Student: The target is a bacterial cyclic nucleotide-binding domain-containing protein.

Target sequence: MVFKMGDFILGMGKEFALEAMEISEKLSLDEGETLFNAGDAARHFYVLIKGRVELSLGKTGPVVYMARHPGEVIGWSSLVGRNDFSASAKCRESAKLLKFDRNSFLELLQKNSANEALLFKRLAEMLGNRLLELYPTIT

Starting minibinder: SEDEKESPGALMNALVLAFFAGDDEEDREEKIKEIKKIIKRAKKRAKESPDPLYKQAIELGEELLRRLQ

Folding the sequences together gives this model.
Amino acid sequence: MVFKMGDFILGMGKEFALEAMEISEKLSLDEGETLFNAGDAARHFYVLIKGRVELSLGKTGPVVYMARHPGEVIGWSSLVGRNDFSASAKCRESAKLLKFDRNSFLELLQKNSANEALLFKRLAEMLGNRLLELYPTIT
Amino acid sequence: SEDEKESPGALMNALVLAFFAGDDEEDREEKIKEIKKIIKRAKKRAKESPDPLYKQAIELGEELLRRLQ
Repeated sequence: MVFKMGDFILGMGKEFALEAMEISEKLSLDEGETLFNAGDAARHFYVLIKGRVELSLGKTGPVVYMARHPGEVIGWSSLVGRNDFSASAKCRESAKLLKFDRNSFLELLQKNSANEALLFKRLAEMLGNRLLELYPTIT
Repeated sequence: SEDEKESPGALMNALVLAFFAGDDEEDREEKIKEIKKIIKRAKKRAKESPDPLYKQAIELGEELLRRLQ
């Protein structure tokens, strides 16, 4: 279940894609550095360029996911109204990412209501697919 | 080849990754080379599929080249 930047912006046209890239910031972190902690305000999301970022429950809970796919979006829950991150994200190896301010990205989406609708439709489809994958495992 | 059957979303993702790979000045020629390859793949896919989203990938790729050149 990998959500990538290319899927985020598909169909929104080149001007949206360029503006999204322009509001992004390059971020480099060393192995062992923390991207965010559980409980931190969910003000950003990130796109993995290279590296490995592990996600764990709470600040000291078990590792539950390893983000390692180039283009993968980390922290996308900030876009769906969560106030705080529910997981901690820590670099398992040196990583390069793009950092997006949540509000700046939402303002860009709101310039074109069709783009805003498309993004949230895609997030809803992803969540729905995750639920469908879980049904066999809980019955 | 297998690369020539990539989806529009995969091609868009490849463009973003190529543009942000490495150092902007020192790796500029390599970025141009990689983006040209992705555009070529997108053009081949556009001939094989009526999906209009391949055109959007082509348009983004060409604009990124203009910014690098």

Tutor: All structures and binding outcomes here are computed, and none has been checked by experiment.

Student: What happens with A to N at position 21 of the binder?

Tutor: Predicted affinity is about the same. This loop alanine has no steady contact with the target. Asparagine reaches the target's I49, but a polar amide probably gains little against a hydrocarbon side chain. The starting design remains the running best.

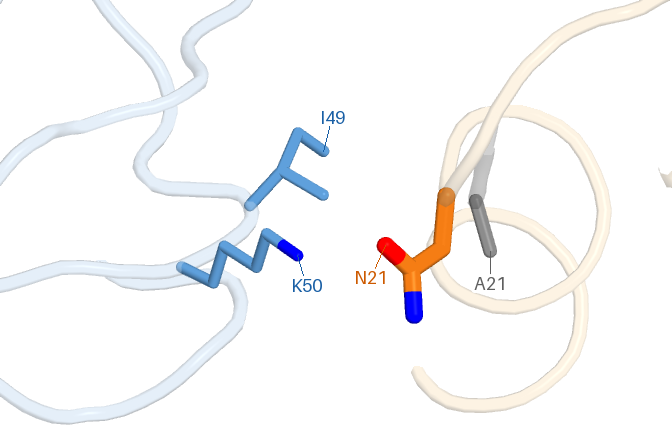
A to N at binder position 21, with the old side chain gray, the new one orange, and target residues I49 and K50 blue. Here and below, any dashes link polar atoms that lie close in one sampled model; the text counts only contacts that most of the models share.

Student: And R to T at position 66, in helix 3?

Tutor: Computed binding holds level, so arginine stays. It lies near the target's K14, another positive charge, while threonine makes no lasting contact. Any repulsion between them seems mild.

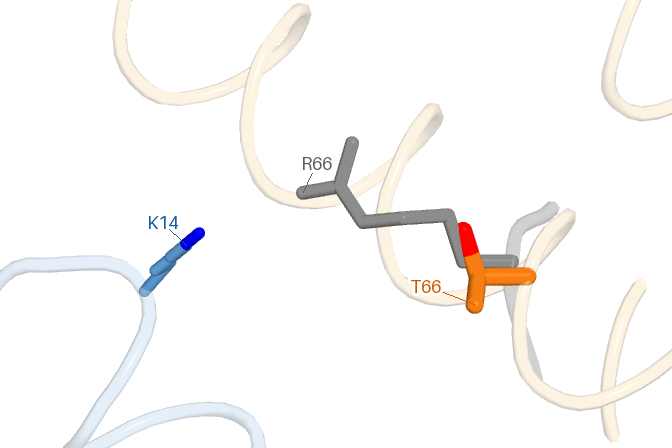
R to T at binder position 66, with target K14.

Student: What about E to Y at position 59, on the same helix?

Tutor: The mutant scores alongside the running best and is not kept. Glutamate only grazes the target's K14, whereas tyrosine rests against K14 and E15 and hydrogen-bonds to E15. Shifts elsewhere, including the binder's Q56 losing its packing on target G11, may offset that.

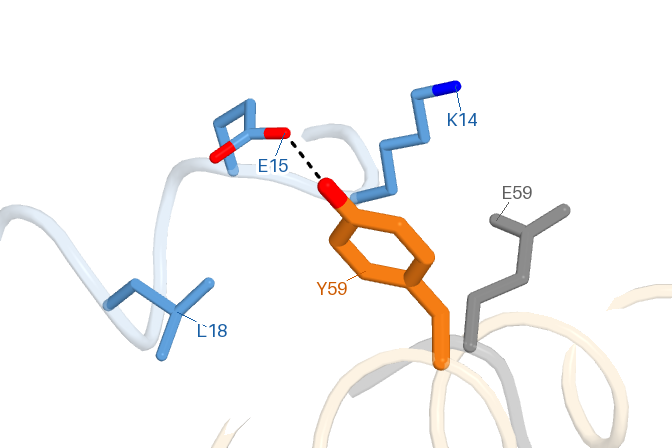
E to Y at binder position 59, with target K14, E15 and L18.

Student: How does F to L at position 20, in helix 1, fare?

Tutor: Predicted affinity hardly moves. Phenylalanine lies against the target's M21, K26 and L98. Leucine still covers M21 and L98, and meets K26 through a backbone hydrogen bond. This patch seems to accept either hydrophobic shape, and phenylalanine stays.

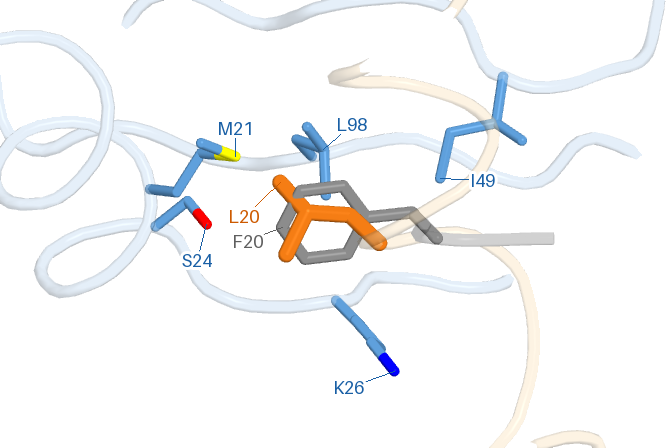
F to L at binder position 20, with target M21, K26 and L98.

Student: What does L to Q at position 17 do?

Tutor: Computed binding goes down. Both residues reach from helix 1 to the target's I49 and P70, but glutamine brings a polar group to a nonpolar surface, a likely cost. The binder's N13 also loses its hydrogen bond to the backbone of target P70.

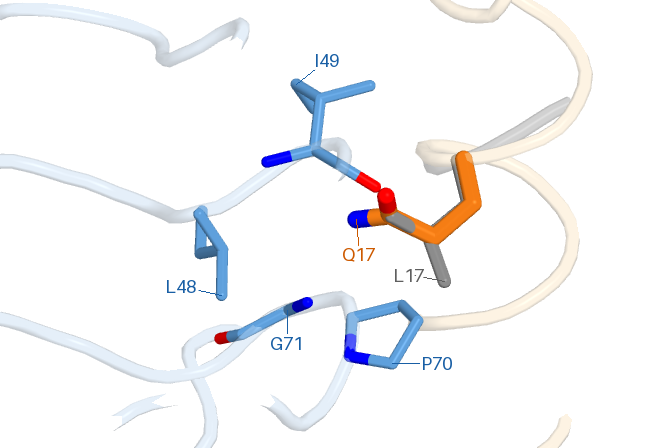
L to Q at binder position 17, with target I49 and P70.

Student: And L to Y at position 64, in helix 3?

Tutor: That mutant scores below the running best. Leucine sits on the target's M21, while tyrosine moves to the target's L18. The binder's F19 also comes away from M21, and its F20 from target K26. The larger ring may disturb the packing around the methionine.

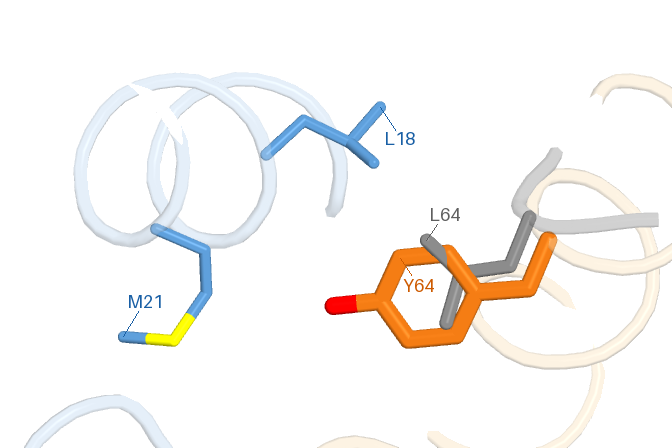
L to Y at binder position 64, with target L18 and M21.

Student: What about E to D at position 59?

Tutor: There is no real change in predicted affinity, so glutamate stays. Either acid just brushes the target's K14. Together with the tyrosine result, this suggests a tolerant position.

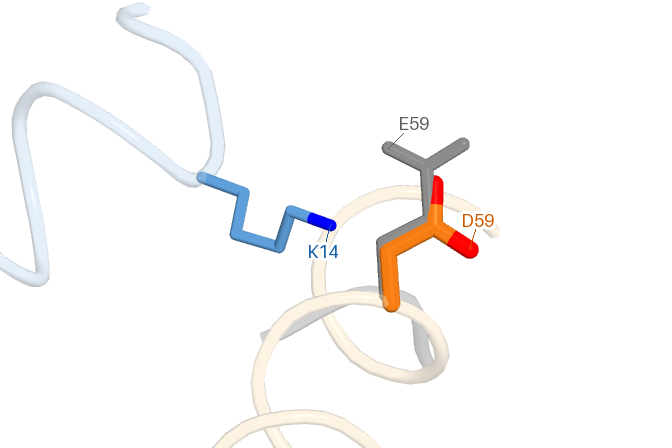
E to D at binder position 59, with target K14.

Student: And E to N at position 63, in helix 3?

Tutor: Predicted affinity decreases. Both side chains touch the target's L18, so the contacts don't readily explain it. Asparagine is shorter, uncharged and less suited to a helix, and any of these could matter.

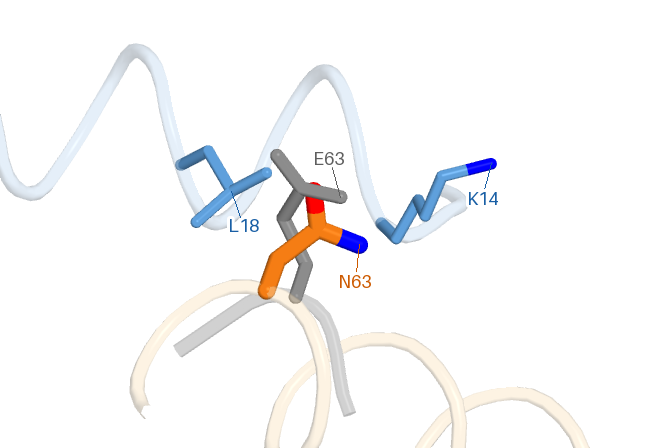
E to N at binder position 63, with target K14 and L18.

Student: How does L to F at position 17 turn out?

Tutor: It scores far below the running best. Phenylalanine meets the same target residues as leucine, I49 and P70, and as with glutamine, the binder's N13 loses its bond to the P70 backbone. Being hydrophobic is apparently not enough. The site seems to need leucine's size and shape too.

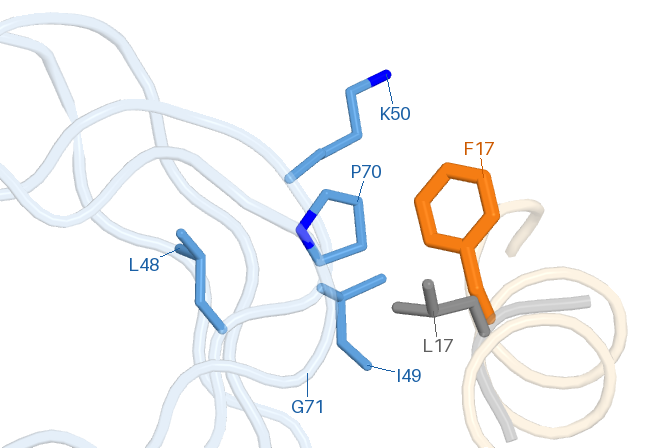
L to F at binder position 17, with target I49 and P70.

Student: What about L to F at position 60, in helix 3?

Tutor: Computed binding is essentially unchanged, and leucine is retained. Both cover the target's A17 and L18, so there appears to be room for a ring. Nearby, the binder's V16 gains contact with target M21 while its F19 and L64 lose it.

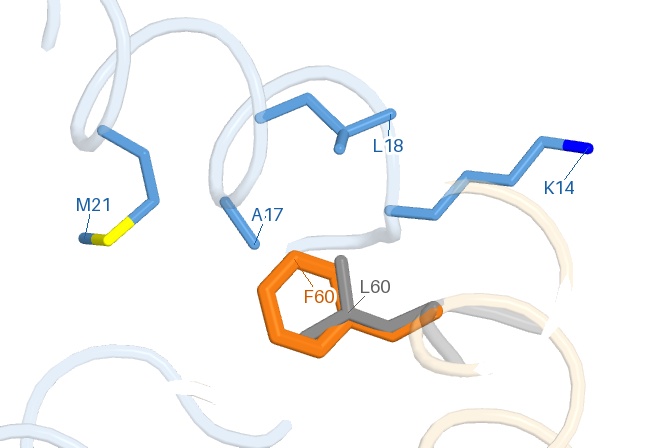
L to F at binder position 60, with target A17, L18 and M21.

Student: And N to Y at position 13, in helix 1?

Tutor: The mutant scores about even with the running best, so asparagine stays. It touches the target's K4 and hydrogen-bonds to the backbone of G6 and P70. With tyrosine the binder shifts, and the ring meets target G6, D7, L10, V47 and G71, bonding to the G71 backbone. The binder's P8 and L53 leave target L10, so gains and losses may cancel.

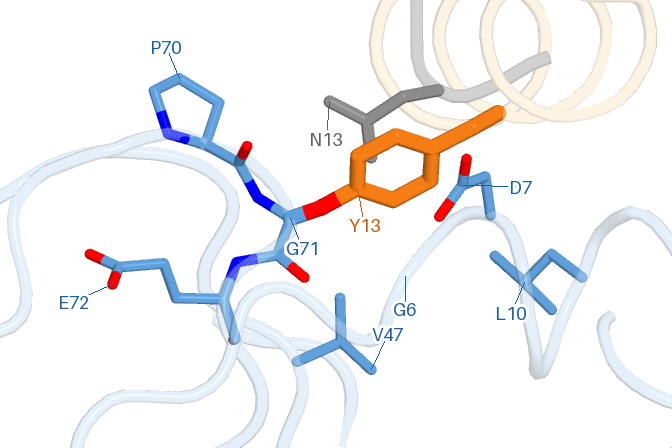
N to Y at binder position 13, with target G6, D7, L10, V47 and G71.

Student: What happens with M to Y at position 12, just before it?

Tutor: Computed binding goes down. Methionine rests on the target's I9, and tyrosine adds G6 and L10. Touching more of the target doesn't guarantee a better fit, and a rigid ring may sit awkwardly here, though the contacts don't show why.

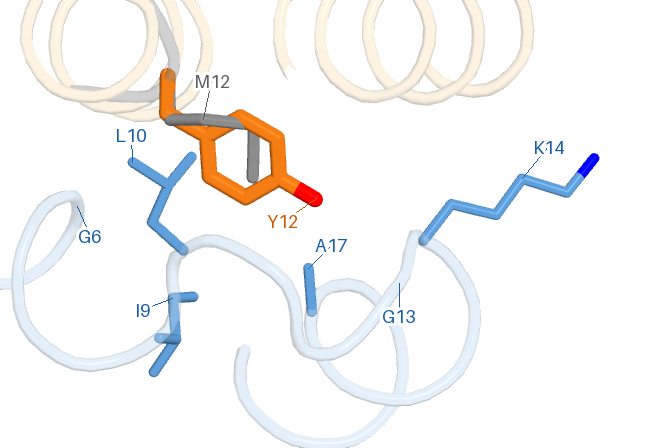
M to Y at binder position 12, with target G6, I9 and L10.

Student: And L to F at position 53, in helix 3?

Tutor: Predicted affinity holds steady. Leucine lies against the target's L10, and phenylalanine extends that contact to G11. The extra surface seems to add little, and the swap is set aside.

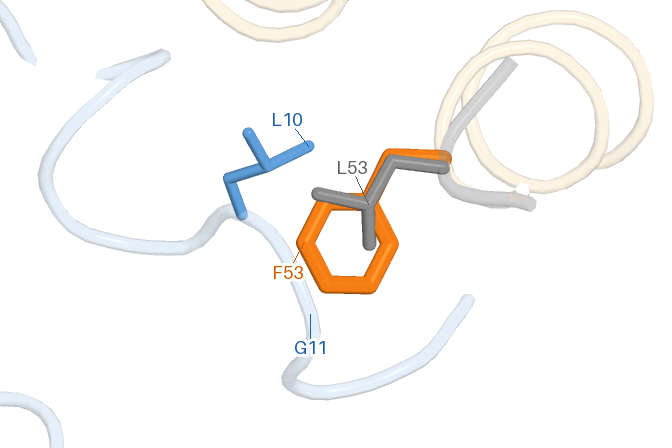
L to F at binder position 53, with target L10 and G11.

Student: What about L to E at that position?

Tutor: It too scores level with the running best and is not kept. Glutamate still touches the target's L10 and hydrogen-bonds to the G11 backbone, while the binder's Q56 trades its bond to G11 for one to the backbone of target K14. Position 53 apparently needn't be hydrophobic.

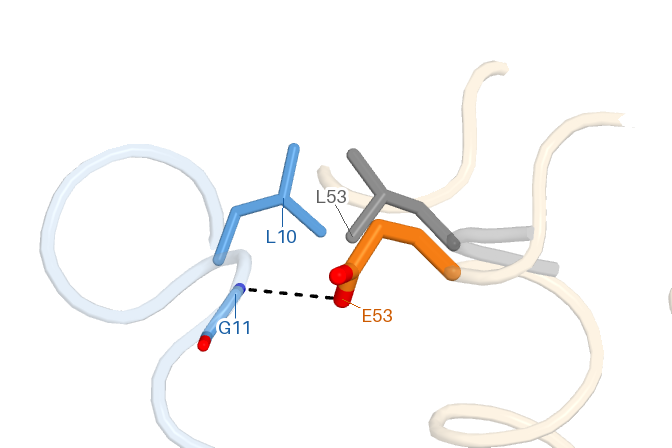
L to E at binder position 53, with target L10 and G11.

Student: How does Q to E at position 56, in helix 3, fare?

Tutor: Predicted affinity increases, and this mutant becomes the running best. Glutamine packs against the target's G11 and hydrogen-bonds to its backbone. Glutamate does both with G11 and also with G13, and the binder's E59 settles against target K14. Glycine leaves a loop's backbone exposed, and a carboxylate is a good acceptor for backbone NH groups, which plausibly explains the gain.

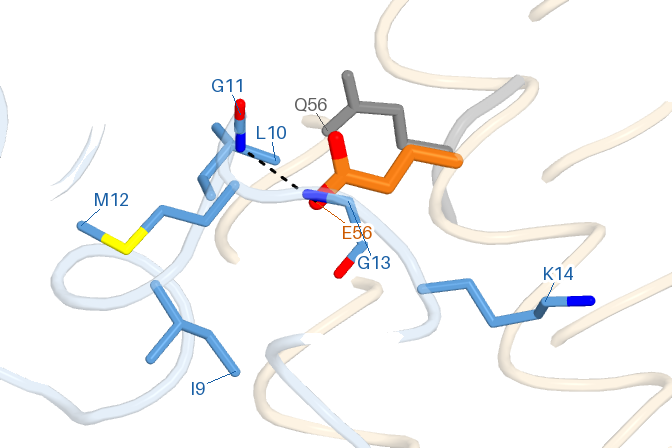
Q to E at binder position 56, with target G11, G13 and K14.

Student: With E56 in place, what does R to W at position 67 do?

Tutor: Computed binding stays about where it is. In the running best, this arginine near the end of helix 3 only skims the target's L18. Tryptophan lies against L18 and E22, but contact at this edge seems worth little, so arginine stays.

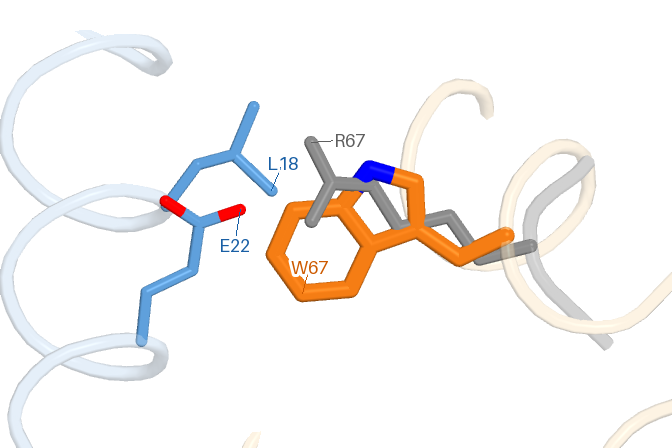
R to W at binder position 67, with target L18 and E22.

Student: And N to T at position 13?

Tutor: The mutant scores above the running best and takes its place, carrying E56 along. Asparagine touches the target's K4 and bonds to the backbone of G6 and P70. Threonine keeps the G6 bond, hydrogen-bonds to both the backbone and side chain of target D7, and packs against G6 and L10. Its compact pairing of a hydroxyl and a methyl seems to suit this mixed surface.

The binder also shifts, which may contribute. Its M12 now meets target G11 and G13, and its V16 meets target L10, while its P8 leaves L10 and its D24 loses a salt bridge to target K26.

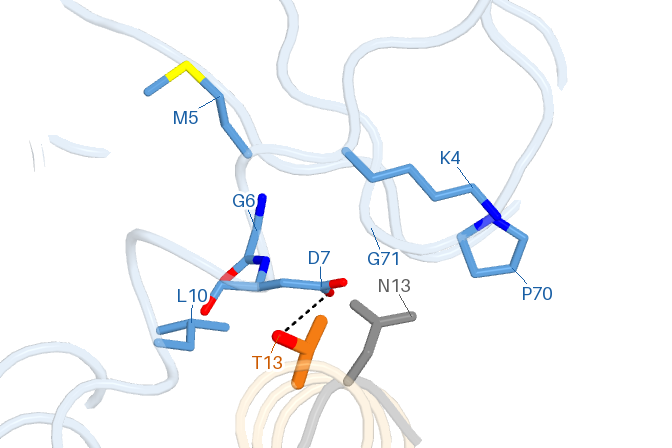
N to T at binder position 13, with target G6, D7, L10 and P70.

Student: What about M to I at position 12?

Tutor: Predicted affinity is much the same, so methionine stays. It lies on the target's G11 and G13, whereas isoleucine meets I9 and G13, and the binder's T13 loses its bond to the backbone of target D7. Either aliphatic side chain seems acceptable.

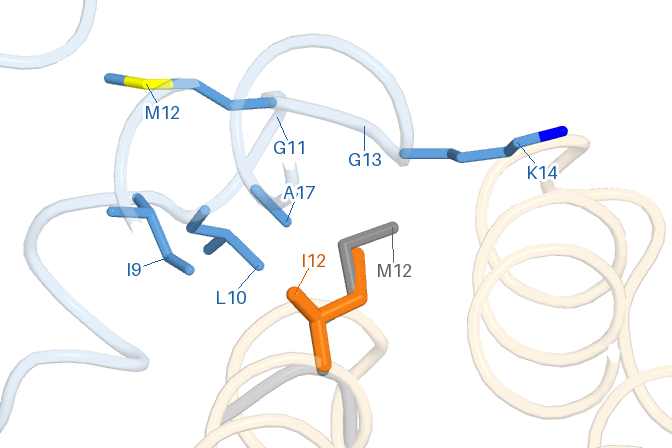
M to I at binder position 12, with target I9, G11 and G13.

Student: Which design is best overall?

Tutor: The one with Q to E at position 56 and N to T at position 13. It scores far above the start, and its interface is predicted with confidence.

Final sequence: SEDEKESPGALMTALVLAFFAGDDEEDREEKIKEIKKIIKRAKKRAKESPDPLYKEAIELGEELLRRLQ

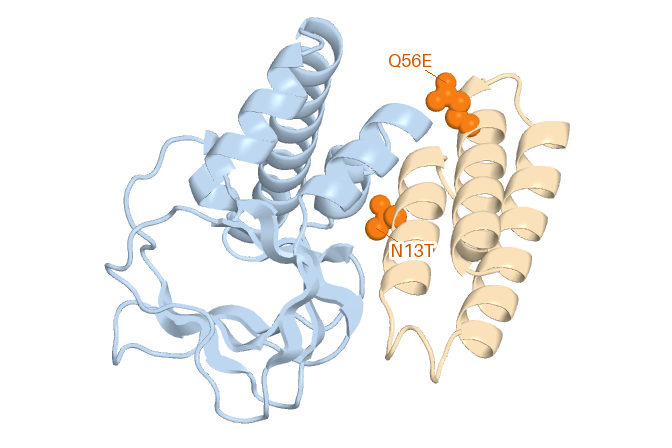
The final complex, with the target pale blue, the binder pale orange, and side chains that differ from the start as orange spheres.

Student: So what does this target want from a binder?

Tutor: The predictions favor hydrophobic packing from helices 1 and 3, with well-placed hydrogen bonds beside it. Binder L17 fits target I49 and P70. Binder V16, F19, F20 and L64 gather around target M21, and binder L60 and E63 cover target L18. Positions 20 and 60 accept leucine or phenylalanine, and position 12 accepts methionine or isoleucine.

For the polar contacts, they favor threonine at binder position 13, bonding to target G6 and D7, and glutamate at 56, facing the backbone of the target's G11 to K14 stretch. In the final model that glutamate bonds to the K14 backbone, so its exact partner depends on the pose.

They disfavor glutamine and especially phenylalanine at binder position 17, tyrosine at 12 or 64, and asparagine at 63. The swaps at 21, 53, 59, 66 and 67 leave computed binding about the same, even when they add contacts.